Mutating a nanobody against an acyl carrier protein

Target, acyl carrier protein from Amycolatopsis: MSTTEEQVRTLLIEKLRVKPDALGADVTLEELSFDSLVLIELSLLLEKRFGIRLAEGELTGEHSIAGVAELVDGKEAAVR

Starting nanobody, numbered sequentially rather than by an antibody scheme: QVQLVESGGGLVQAGGSLRLSCAASGFTVSTVLTHWYRQAPGKEREWVAAIYKKGGSTHYADSVKGRFTISRDNAKNTVYLQMNSLKPEDTAVYYCNVVIYLLFREPEDYWGQGTQVTVSS

The two are predicted to dock like this:
Amino acid sequence: MSTTEEQVRTLLIEKLRVKPDALGADVTLEELSFDSLVLIELSLLLEKRFGIRLAEGELTGEHSIAGVAELVDGKEAAVR
Amino acid sequence: QVQLVESGGGLVQAGGSLRLSCAASGFTVSTVLTHWYRQAPGKEREWVAAIYKKGGSTHYADSVKGRFTISRDNAKNTVYLQMNSLKPEDTAVYYCNVVIYLLFREPEDYWGQGTQVTVSS
């Protein structure tokens, strides 16, 4: 599990109250009951935590936790 | 007002079956992730199974895979846990749980009061 993935898990648990036992790498945000409002909140949390920018629609319910980490990693590399 | 009410527990012999119900009110059960947890005396609460909102995709703890089945009846707004091939180590109070995300509010974590399952040899 990557450091980014661990940080994403922590945000989900601490800020969005996701149950740790529900957080497998393959679980998608839609499966966690995230609607469009929660996805916006998560996007803002990710931008703040990682110093990145996420365009509308880049973060979707189809992302897994690992997929979110990959998105963040890609955005961090591009900011450099 | 959100409520979860578990029922269907009881005393059963090892190898037997029970079906637990988690009747939900105040929200639509098909729109949220629902969990079953259990707690045996002197132990921490343990995750058992989850049913996800989309398509009824399901996941299970290793200790119950192949024996327990979580399902949902949307018309009755109820989640079920079918427990087969019960073992004494399945003895516990079983709880259902949801986290609900509301507009402009912190997520809300809801638990039922639990239903006792006792498996005798």

All structures and effects described here are computed predictions, not measurements.

The starting design has no reliably modelled position on the target, so its CDR3 residue D109 has no known partner. Is D109→S expected to enhance or reduce affinity?

Prediction: Reduce it. The variant cannot be placed reliably either, so contacts offer no explanation. The starting design remains the current lead.

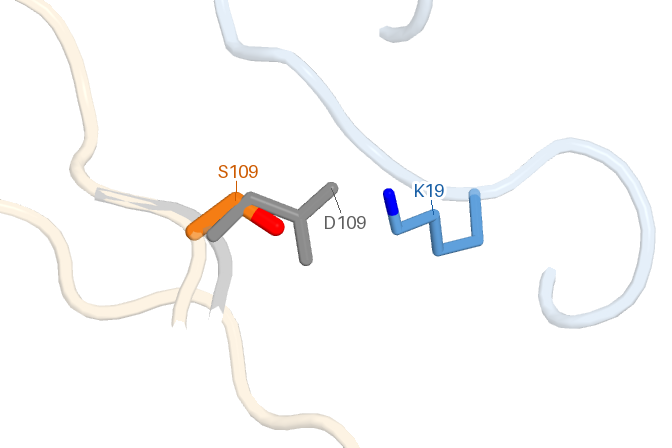
D109→S near target K19, with the old side chain gray, the new one orange and target residues blue. In every panel, a dashed line is a polar contact in that particular model; the text goes by what most predictions agree on, which may be fewer bonds.

Binder S57, in CDR2, also has no established partner. Would S57→R be expected to raise or lower binding?

Prediction: Raise it, most likely. The nanobody now takes a defined position, with R57 forming salt bridges to target D26 and E31. A long, positive side chain probably anchors CDR2 to this acidic pair. This variant becomes the current lead.

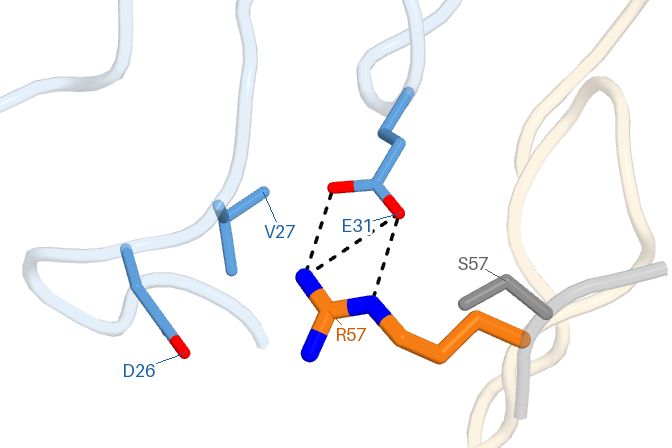
S57→R with target D26, V27 and E31.

With binder R57 bridging target D26 and E31, would R57→F change how the nanobody binds?

Prediction: Yes, it binds more weakly. Its placement becomes uncertain again, presumably because an uncharged ring cannot replace the salt bridges. R57 stays.

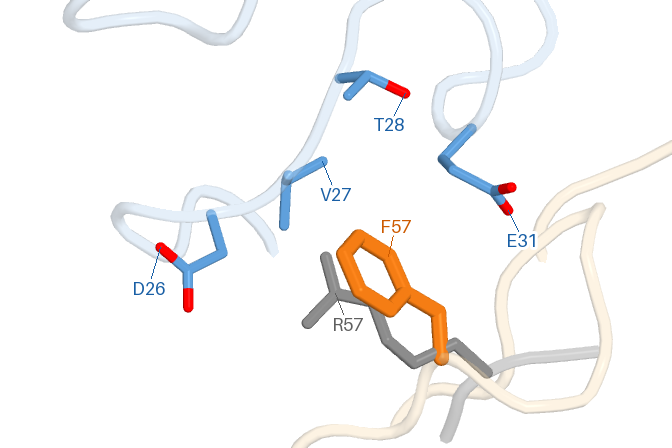
R57→F with target D26, V27, T28 and E31.

Binder T31, in CDR1, only grazes target S33. Is the T31→S variant predicted to bind more strongly?

Prediction: No, it appears comparable. Serine makes the same faint contact, suggesting that threonine's methyl group contributes little. T31 is retained.

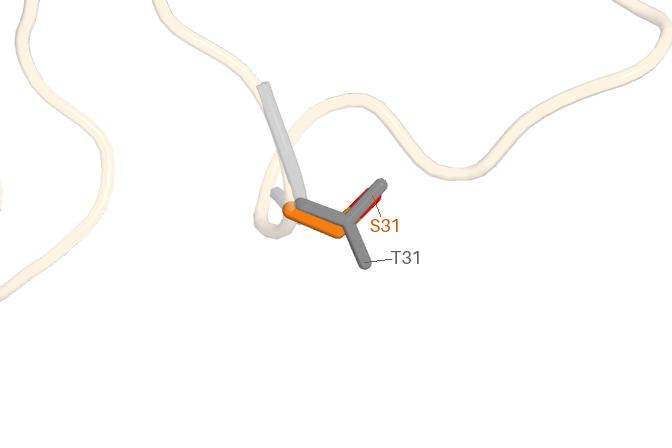
T31→S, with no target residue near enough to draw.

Binder Y52, in CDR2, hydrogen-bonds to the backbone of target A22 and rests against A22, V27 and E31. What is the effect of Y52→M on binding?

Prediction: Negative. The model no longer settles on a binding position. Methionine lacks both the flat ring and the hydroxyl, and either loss could matter.

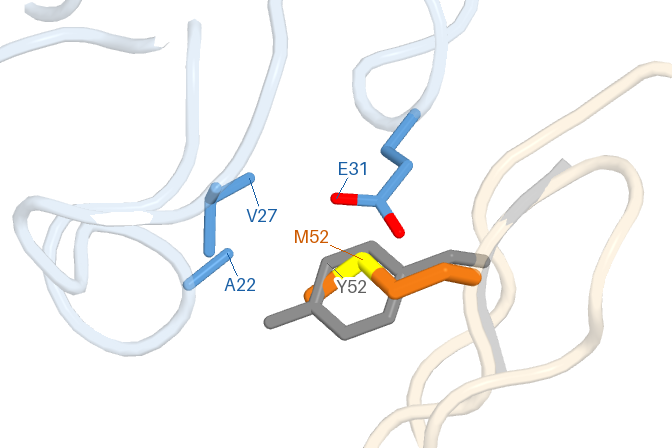
Y52→M with target A22, V27 and E31.

The current lead still has Y52 against target A22, V27 and E31. Is Y52→L expected to enhance or reduce affinity?

Prediction: Reduce it. Leucine also leaves the placement unresolved. Hydrophobicity alone seems insufficient at a spot where tyrosine supplies both packing and a hydrogen bond, and Y52 is kept.

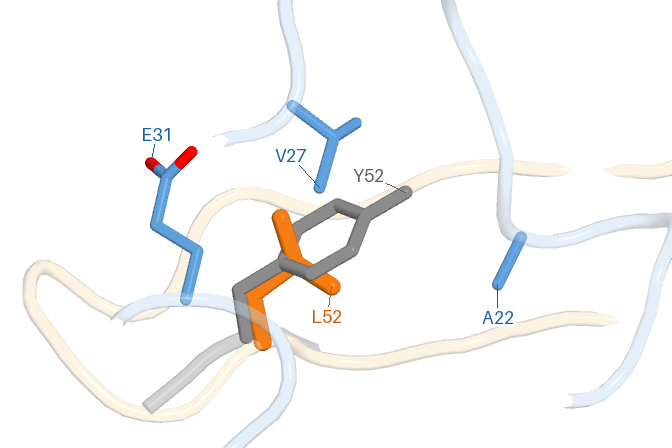
Y52→L with target A22, V27 and E31.

Binder K54, in CDR2, forms a salt bridge with target E30. Should K54→T raise or lower binding?

Prediction: Neither; binding is likely unchanged. Threonine hydrogen-bonds to E30 instead. Either that compensates or the salt bridge is worth little. The current lead keeps K54.

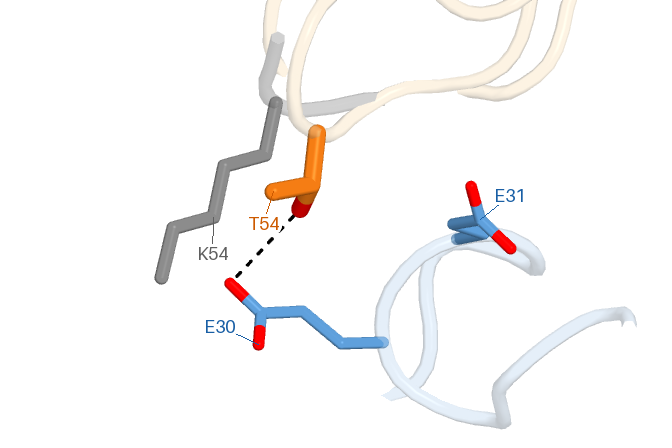
K54→T with target E30 and E31.

Binder L103, in CDR3, leans on L37 in a target helix. Would L103→A make the nanobody bind any differently?

Prediction: Yes, more strongly. Alanine touches both L37 and V38, and other contacts shift. Binder F104 gains a backbone hydrogen bond to target E41, and binder V99 replaces H35 against target K19. Binder Y101 gives up its packing and hydrogen bond with target L16 and meets V18. The smaller side chain probably lets CDR3 settle closer to the helix. The current lead is now S57→R + L103→A.

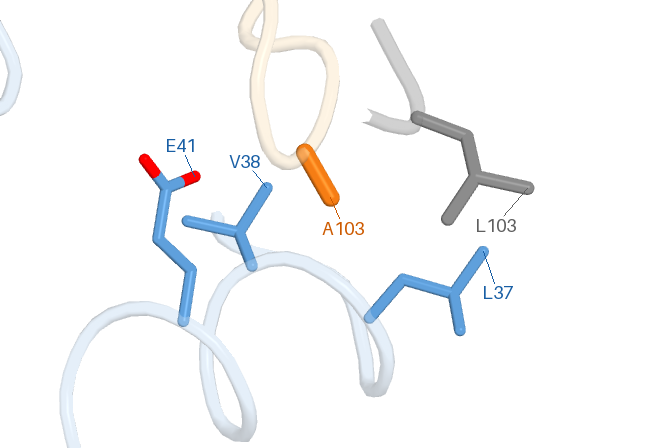
L103→A with target L37, V38 and E41.

Binder G55, in CDR2, has no consistent contact with the target. Is the G55→R variant predicted to bind more strongly?

Prediction: No, it looks much the same. Arginine finds no lasting partner either, so extra positive charge seems to help only where it reaches an acidic residue. G55 stays.

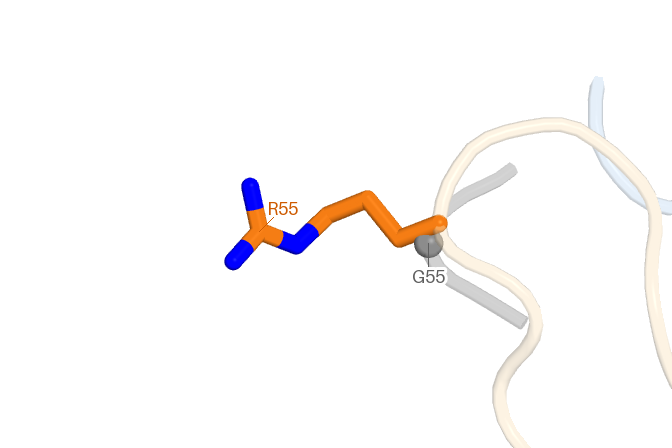
G55→R, with no target residue in drawing range.

In the current lead, binder K54 lies against target E30 without the earlier salt bridge. What is the effect of K54→S on binding?

Prediction: Neutral. Serine makes no persistent contact, yet the variant fares about as well. Together with the threonine result, this suggests that touching E30 from here is dispensable. The mutation is not adopted.

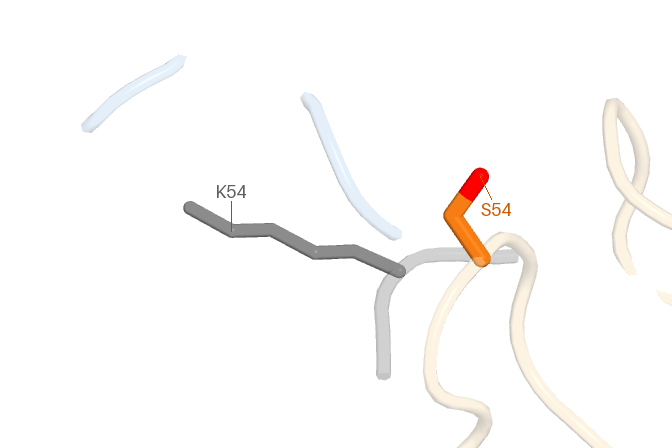
K54→S, with the old binder overlaid on the new pose and no target residue near enough to draw.

Binder A103 sits against target L37 and V38. Is A103→F expected to enhance or reduce affinity?

Prediction: Reduce it. Phenylalanine keeps L37 and reaches I40 but loses V38. Both larger residues tried here miss V38 and trail alanine, suggesting that a close fit matters more than added hydrophobic surface. A103 remains.

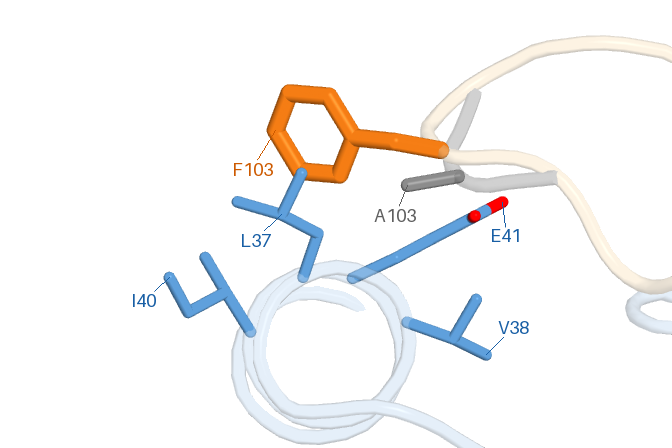
A103→F with target L37, V38, I40 and E41.

Binder Y101, in CDR3, nestles against target V18 and F34. Would Y101→D be expected to raise or lower binding?

Prediction: Lower it, and by a wide margin. The nanobody can no longer be placed with confidence. Aspartate removes the aromatic surface and would put a charge beside nonpolar side chains, both plausible costs. Y101 stays.

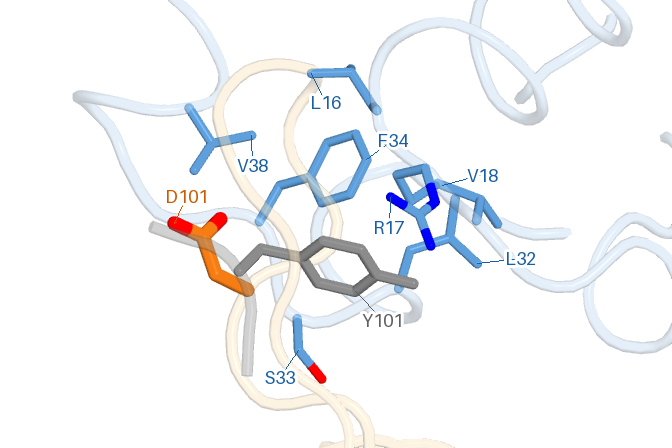
Y101→D, overlaid on the earlier design's pose, with target residues including L16, V18, F34 and V38.

Binder T31 still just brushes target S33. Would T31→I change binding?

Prediction: No, essentially not. Isoleucine makes the same marginal contact. With smaller and larger replacements both tolerated, this position appears peripheral, and the current lead is unchanged.

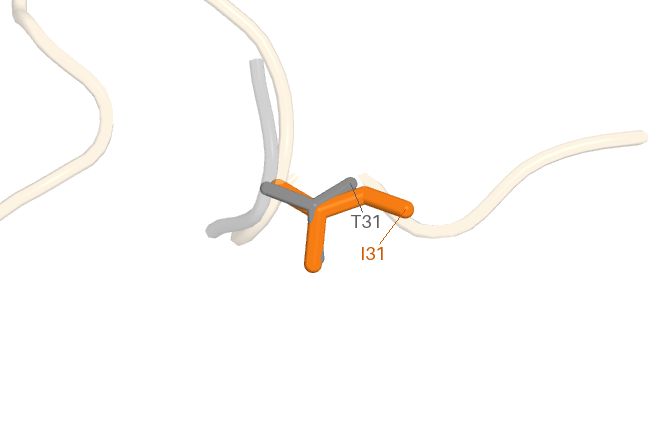
T31→I, with no target residue close enough to show.

Binder K53, in CDR2, lies against target E30 and E31 without forming a salt bridge. Is the K53→A variant predicted to bind more strongly?

Prediction: Yes, far more strongly. Alanine stays against E31, and their backbones now share a hydrogen bond. Binder H35 regains target K19, binder H59 meets target A22, and binder Y101 adds target S33. Removing the long side chain probably permits a closer approach, outweighing any attraction between lysine and the glutamates. The current lead becomes K53→A + S57→R + L103→A.

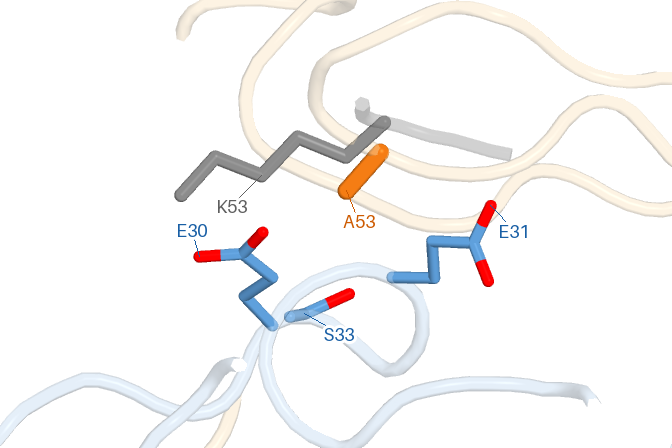
K53→A with target E30, E31 and S33.

Binder R57 still pairs with target D26 and E31. In this new background, what is the effect of R57→F on binding?

Prediction: Negative. This time the nanobody holds a defined position, but phenylalanine only skims E31. Losing the salt bridges is again the likely cost, and R57 is retained.

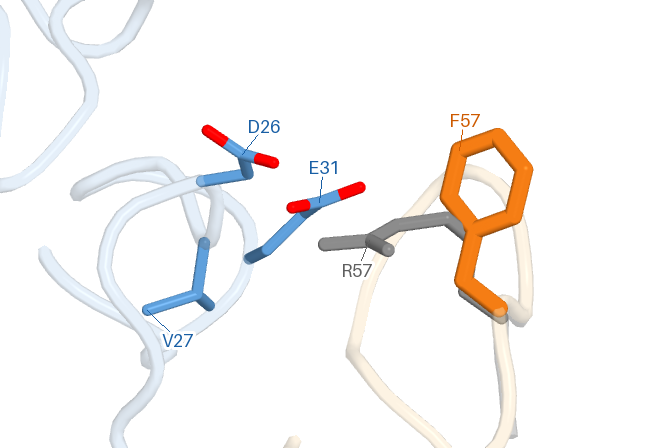
R57→F with target D26, V27 and E31.

Binder L33, in CDR1, hydrogen-bonds through its backbone to target S33. Is L33→D expected to enhance or reduce affinity?

Prediction: Reduce it sharply. The hydrogen bond disappears, and aspartate makes only glancing contact with target A22, E31, L32 and S33. Binder V32, H35 and K54 pick up target S33, A22 and E31, respectively. However, binder H35 leaves target K19, binder W47 leaves target A22, and R57 loses its bridge to D26. A negative charge near target E31 may push the interface out of register. L33 stays.

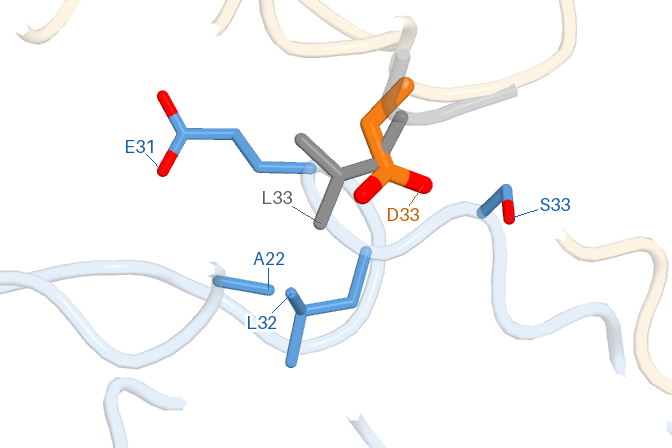
L33→D with target A22, E31, L32 and S33.

The best design overall is K53→A + S57→R + L103→A, with a confidently modelled interface and far better predicted binding than the start.

Final sequence: QVQLVESGGGLVQAGGSLRLSCAASGFTVSTVLTHWYRQAPGKEREWVAAIYAKGGRTHYADSVKGRFTISRDNAKNTVYLQMNSLKPEDTAVYYCNVVIYLAFREPEDYWGQGTQVTVSS

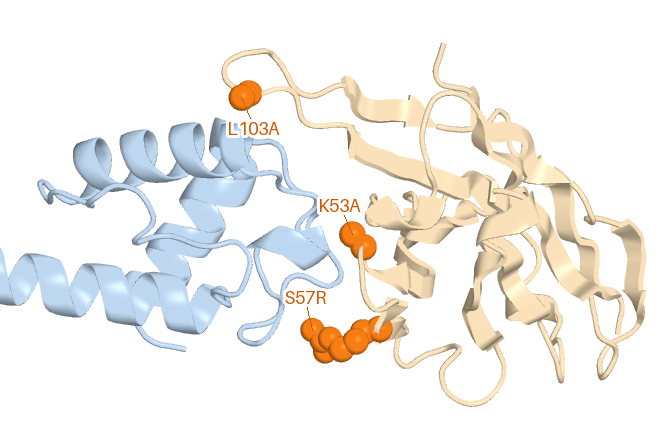
The whole final complex, with the target pale blue, the binder pale orange and the side chains that differ from the start as orange spheres.

Against this target, the predictions favor a long, positive side chain at binder position 57, reaching target D26 and E31. They favor tyrosine at binder 52, against target A22 and V27, and at binder 101, against target V18 and F34. They also favor small side chains at binder 53 and 103, where alanine seems to let the loops approach target E31 and the L37–V38 stretch.

Other modelled contacts are less well tested. Binder F104 covers target I40, E41 and L44, while framework Y37 and W47 meet target D21. Binder E106 and D109 form salt bridges with target R17 and K19, respectively, which may explain the early cost of D109→S. Binder positions 31, 54 and 55 appear indifferent to the replacements tried.

The predictions argue against aspartate at binder 33 or 101, methionine or leucine at 52, phenylalanine at 57, and bulk at 53 or 103. They favor charge where it finds a partner, and small residues where the two chains need to come close.